Fitting a nanobody to a DUF4304 domain

The site on this DUF4304 domain-containing protein from Aeromicrobium wangtongii posed a problem of mixed chemistry. Its strands and loops placed oily and aromatic side chains beside polar and charged ones, so a binder had to bury the former without depriving the latter of hydrogen-bond partners. Every structure here was computed, and every statement about binding is a prediction from a modelled interface rather than a measurement.

Target sequence: MASSAQDAYEVLVEDFLSPALRDRDFKGSSGIYELPSASHWKRLSLQKSLYNDRDEIAFAANLLVVRRDLWDEMRARESMQHSVPRPGTLYNDPVEFMRLAPADDSDHWWQVSPRTDAASLAKDFMDLLDRFGIPWLDAKSA

Starting nanobody: DVQLQESGGGLVQAGGSLRLSCAASGSIGTVLQIGWWRQAPGKEREFVARIGFDGGTDLADSVKGRFTISIDSAENTLALQMNRLKPEDTAVYYCFAYFSRPYWGQGTQVTVSS

Co-folded model of the target and the binder:
């Protein structure tokens, strides 16, 4: 068992989620991932709650899609410094956002504690990503 | 659905201070972004201050050094401390939060007289 929720979260992300995401062609690590596309930025980022403590971490997954050409126009118009959409930043249109959740849930969070079964949680996460997340990324980049 | 309610607006003399509050029906700990935007008469709504989901803060250049944004976890409220107010700060101030989608408050009027 992990000694803290943070340790458990790191194990979940690095040892279970990152490899499973790589099996679906995502690049990245440590909660920040990209699905390569010539025409679009397609990104997934894990978000920890601001209210975590030593015994509990809650996290959600956020998805982002934007056409590369529209992103570049927006950057130029607004004199933005970064060439890619950044995690932790919300952007307006034309950037599309979705929080990964079941069909009937608009705000979905996973809970992590030192006792969390990382493999089971990762399976649940990847099932939702396969059913809802990747199809959304594909639909928004069609 | 998340409900956002602003309070603390009013009339104040230039050089004075006001503290705005925004109460949220959902846990602020789960936001993607939360912050303040404002709209002055005859102008477009503009960014004032925000807290991102990494906890980092960002303020518009026009308010840096004068405004402070914070979250009160015990009360589950967002605050904007506004010091050294100027007539140019006169606007309706809106609380904005993004959980899984954007939500806006109804706004609170701040009027700074010269």

Numbering is sequential along each chain, not by an antibody scheme. Each variant was made from the template, meaning the best design so far.

The first replacement was V31->I in the binder's CDR1 loop, where the valine backbone hydrogen-bonded to target Q47. If the binder took this replacement, its complex was predicted to form less readily. No reliable binding pose emerged, so crowding by the extra carbon was only a guess.

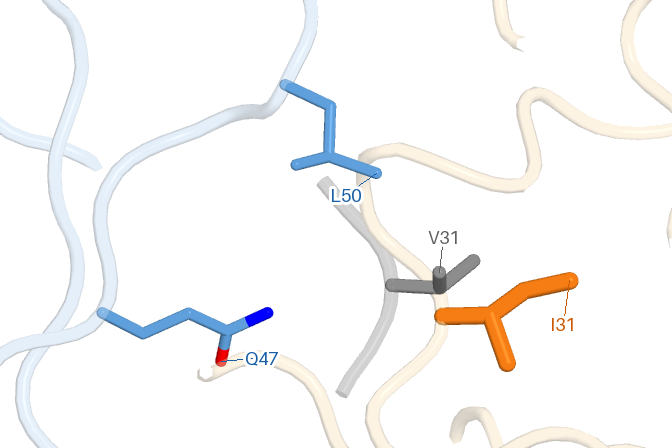
V31->I near target Q47 and L50, with the old side chain gray, the new one orange and target residues blue. Throughout, dashed lines are the polar contacts of just the one model drawn; some don't hold up in repeat predictions, and the text doesn't count them.

Next, T30->S was paired with L32->I. Binder T30 touched target W109 and bonded through its backbone to target R99, while binder L32 lay against target L90 and F97. For this pair, predicted binding was lower. The binder's placement became uncertain, and neither replacement could be blamed alone.

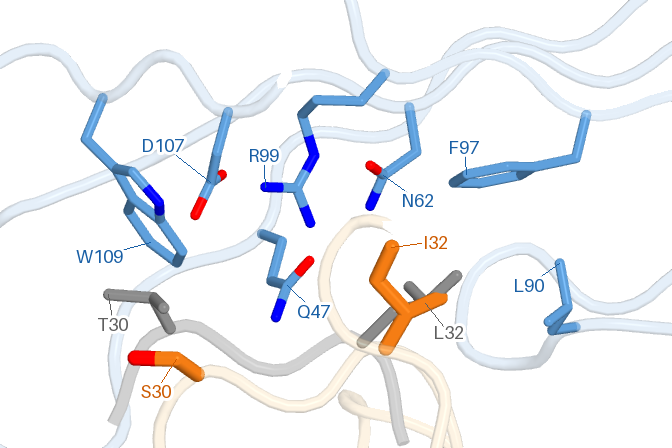
T30->S and L32->I near target L90, F97, R99 and W109.

In CDR3, F99->L replaced a ring that only grazed target R99. With leucine in place, the binder was expected to underperform the template. The model settled on no dependable arrangement, and the marginal original contact did not explain the loss.

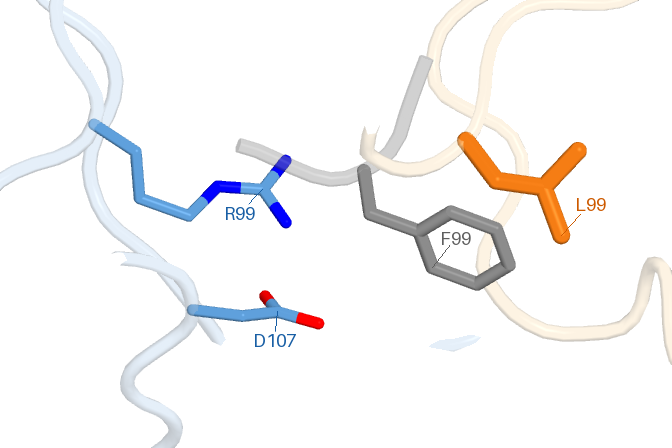
F99->L near target R99 and D107.

Also in CDR3, F96->Y added a hydroxyl to a ring resting on target L90. With tyrosine, the modelled complex seemed about as tightly bound, and the template was retained. The new ring made no persistent target contact, suggesting that the old one contributed little.

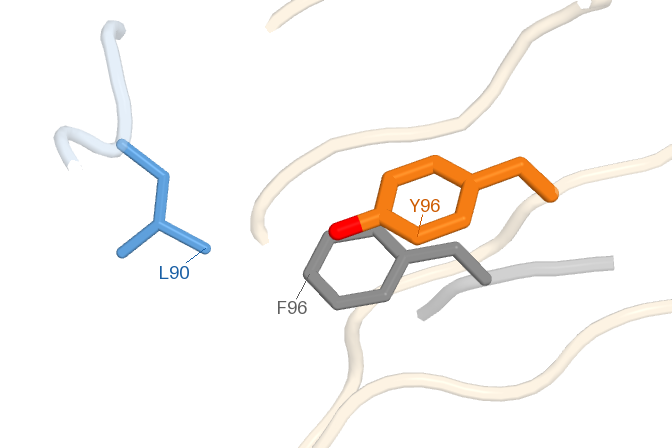
F96->Y near target L90.

T30->H replaced the threonine that touched target W109 and made a backbone hydrogen bond to target R99. Given this replacement, the complex was predicted to form more readily, and the variant became the template. Histidine kept both contacts and also hydrogen-bonded to W109, while binder Y98 gained contact with target F97. A polar ring probably suited the tryptophan because it could both pack and bond.

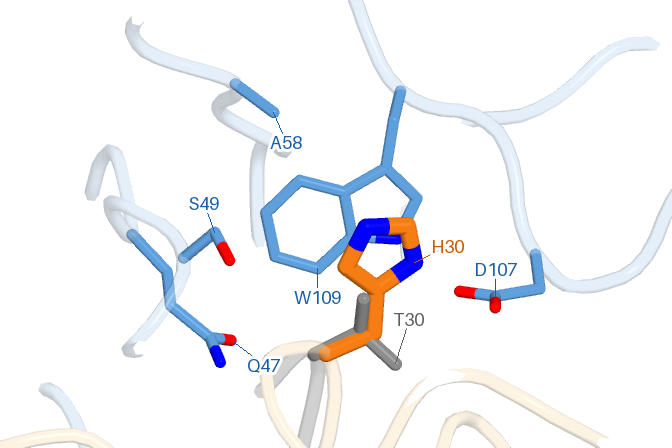
T30->H near target Q47, S49 and W109.

L32->F enlarged a CDR1 leucine that, in this template, touched target F97. For this replacement, computed binding was higher, and it was carried forward. The ring reached target N62, G88, T89 and L90 as well as F97, although binder S100 lost contact with target R99. The broader side chain likely filled a partly hydrophobic space that leucine had left open.

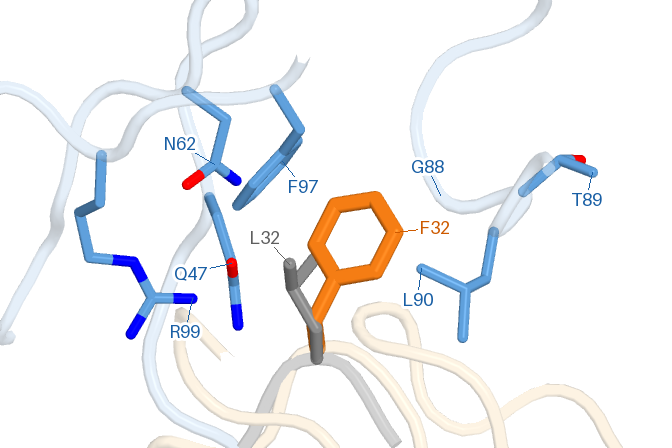
L32->F among target N62, G88, T89, L90 and F97.

In CDR2, F53->Y altered a ring lying against target Q47, P87 and G88. With tyrosine in place, the binder was predicted to outbind the template, which it then succeeded. The packing remained, a hydrogen bond formed to the G88 backbone, and binder S100 regained target R99. The gain may have come from that bond or from a small shift in overall fit.

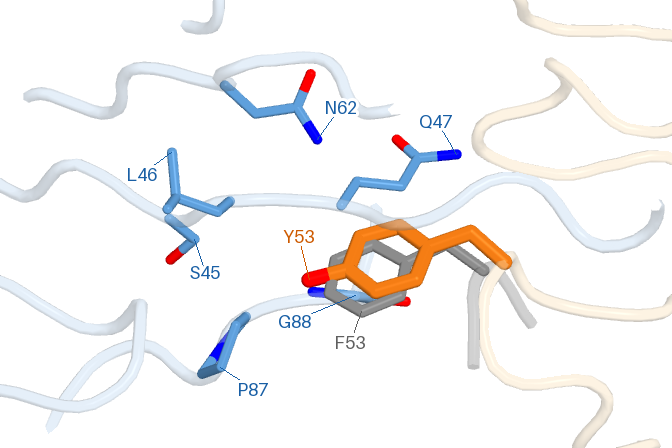
F53->Y near target Q47, P87 and G88.

G29->L came together with Y53->L. The CDR1 glycine bonded through its backbone to target S49 and L50, and the tyrosine met target Q47, P87 and G88. With both leucines, the modelled complex seemed far more loosely bound. No trustworthy pose was found, and this variant alone could not separate the two effects.

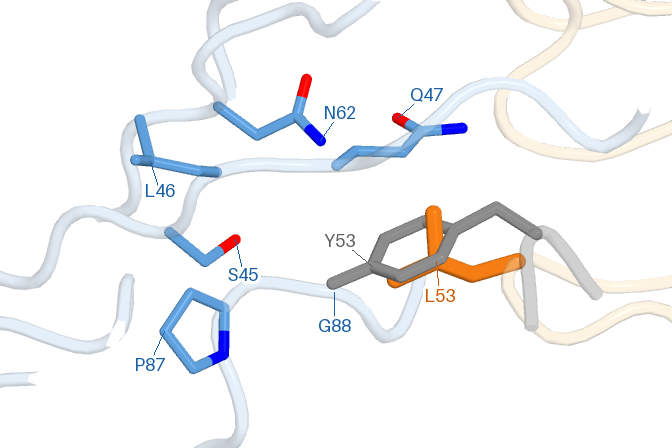
Y53->L near target Q47, P87 and G88.

Another pair was H30->Q and F99->L. The histidine engaged target W109, and both old residues made backbone hydrogen bonds to target R99. If the binder took both replacements, its complex was expected to form far less readily. Glutamine touched target S49 and W109 and bonded through its backbone to target Q47, but the bonds to W109 and R99 vanished, and leucine only brushed target R99 and D107. Binder residues 27 to 29 gained contacts with target Y51 as binder I71 lost its own, suggesting that CDR1 had settled less favorably.

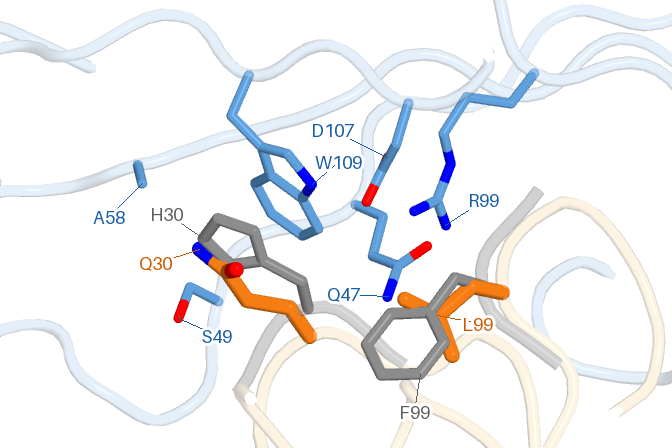
H30->Q and F99->L near target Q47, S49, R99 and W109.

H30->S removed the ring that packed against and bonded to target W109. For serine, predicted binding was lower. It still touched W109 and kept the backbone bond to target R99, so the missing hydrogen bond to tryptophan was a likely cause.

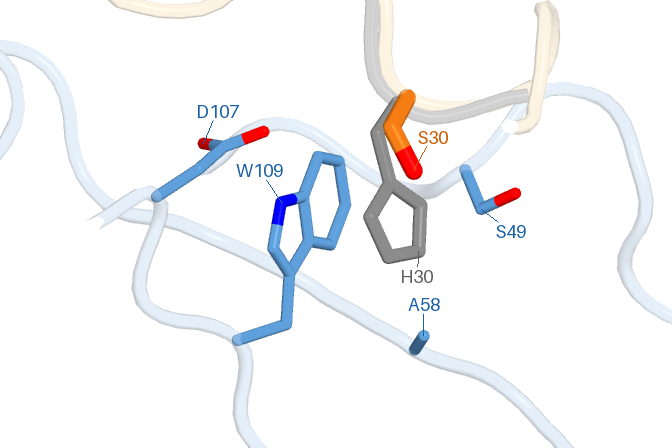
H30->S near target S49, D107 and W109.

G52->R put a long, charged side chain at a CDR2 position that scarcely reached target L50. With arginine in place, the binder was predicted to roughly match the template, which stayed unchanged. Arginine merely skimmed target L50 and G88, apparently finding no useful partner.

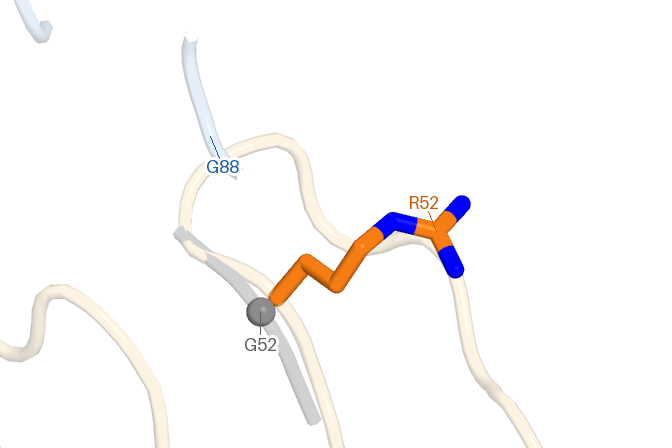
G52->R near target G88.

Y53->N shortened the residue that covered target Q47, P87 and G88 and bonded to the G88 backbone. With asparagine, the computed complex seemed about as tightly bound, and tyrosine stayed. Asparagine touched only Q47, and binder S100 lost target R99. Those lost contacts therefore looked dispensable, leaving tyrosine's earlier advantage over phenylalanine without a clear explanation.

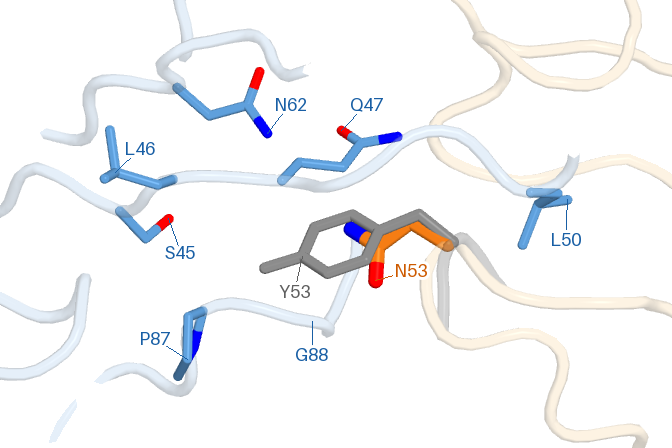
Y53->N near target Q47, P87 and G88.

G29->I added a branched side chain where the binder backbone bonded to target S49 and L50. Given this replacement, the complex was predicted to form far less readily. Both bonds survived and isoleucine touched target Y51, but hydrogen bonds from binder H30 to target W109 and from binder N76 to target Y51 were lost. Glycine probably allowed a close approach or loop shape that bulk disturbed.

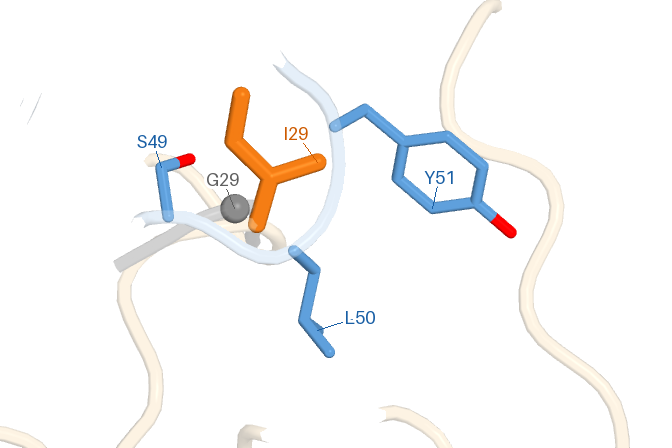
G29->I near target S49, L50 and Y51.

Y98->F and S100->T were made together in CDR3. The tyrosine rested on target L90 and F97, while the serine touched target R99 and bonded to the backbone of target S106. For this pair, modelled binding was higher, and both entered the template. Phenylalanine kept the ring's contacts, and threonine lay against target R99 and D107. The backbone bond of binder H30 switched from target R99 to Q47, and binder F99 lost its bond to R99. Slightly more hydrophobic packing may have helped, though neither replacement was tested alone.

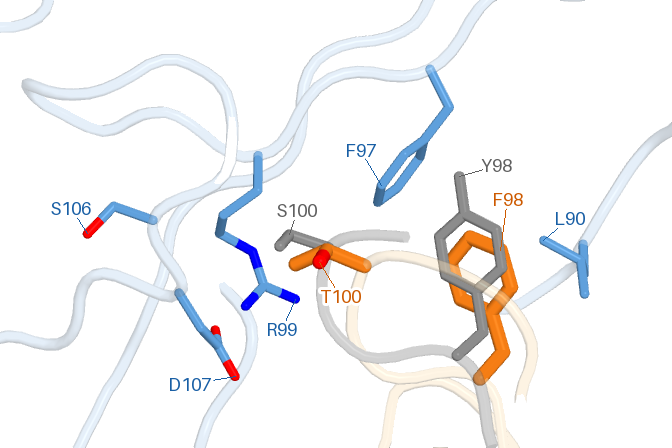
Y98->F and S100->T near target L90, F97, R99, S106 and D107.

Y53->L was then made by itself, with the tyrosine now touching target Q47 and G88. With leucine in place, the binder was expected to roughly match the template, which was kept. Leucine preserved both contacts, and the backbones of binder H30 and F99 bonded to target R99 again, H30 leaving Q47. Although the template differed, this tolerance pointed to G29->L as the likely liability in the earlier pair.

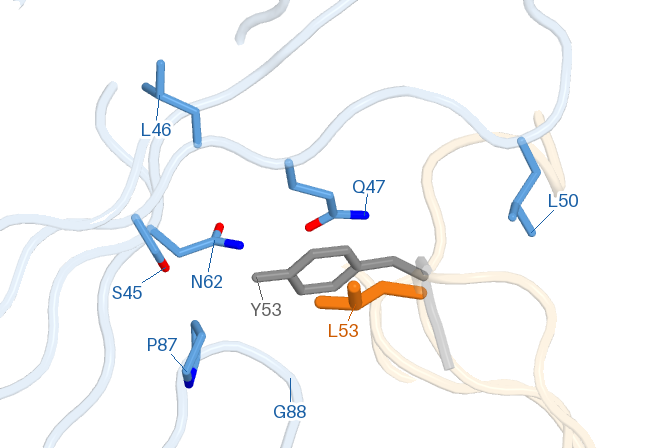
Y53->L beside target Q47 and G88.

T100->Y enlarged the residue lying against target R99 and D107. With tyrosine, the modelled complex seemed about as tightly bound, so threonine stayed. The ring additionally reached target D105 and S106 and bonded to the D105 backbone, and binder F99 regained its backbone bond to target R99. The cost of stripping water from this polar loop may have offset the added contacts.

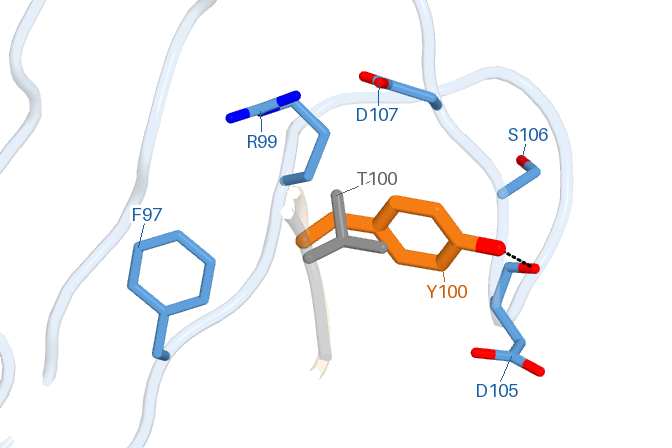
T100->Y near target R99, D105, S106 and D107.

G29->F was combined with T100->R, replacing the glycine bonded to target S49 and L50 and the threonine touching target R99 and D107. If the binder took both, its complex was predicted to form far less readily. Phenylalanine lay against target L50 and Y51 but lost the S49 bond, and binder framework residues I71 and S73 left Y51. Arginine kept threonine's contacts and bonded to the target D105 backbone, while the binder H30 backbone moved from target Q47 to R99. Bulk at position 29 was the likelier cause, given the earlier variants, but was not isolated here.

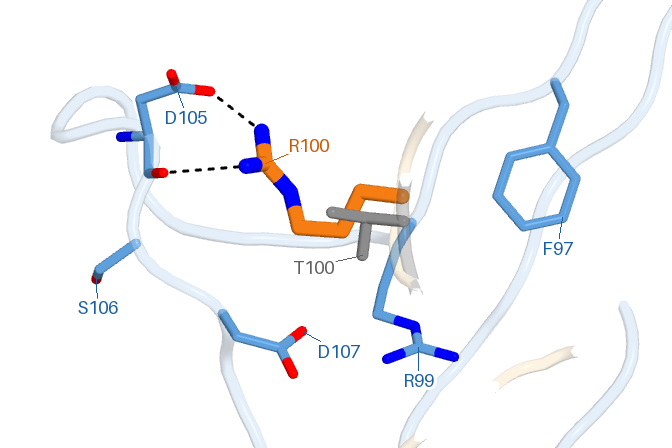
T100->R near target R99, D105 and D107.

The best design carried T30->H, L32->F, F53->Y, Y98->F and S100->T. Its interface was modelled with confidence, and it was predicted to bind far better than the start.

Final sequence: DVQLQESGGGLVQAGGSLRLSCAASGSIGHVFQIGWWRQAPGKEREFVARIGYDGGTDLADSVKGRFTISIDSAENTLALQMNRLKPEDTAVYYCFAFFTRPYWGQGTQVTVSS

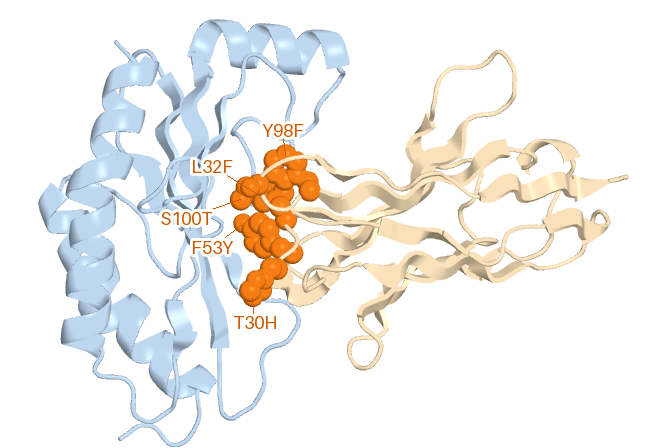
The whole final complex, with the target pale blue, the binder pale orange and side chains that differ from the start as orange spheres.

The predictions favored an interface carried largely by the binder's CDR1: glycine at 29 against target S49 and L50, histidine at 30 to pack and bond with target W109, valine at 31 beside target Q47, and a broad aromatic ring at 32 over target L90 and F97. In CDR3 they favored phenylalanine at 98 together with threonine at 100, while binder I71, S73 and N76 held target Y51. Binder position 53 accepted tyrosine, asparagine or leucine, and extra reach at 52 or 100 brought no predicted gain. They argued against giving up the binder's histidine at 30, enlarging V31 to isoleucine, trading F99 for leucine and, above all, putting a bulky side chain at 29.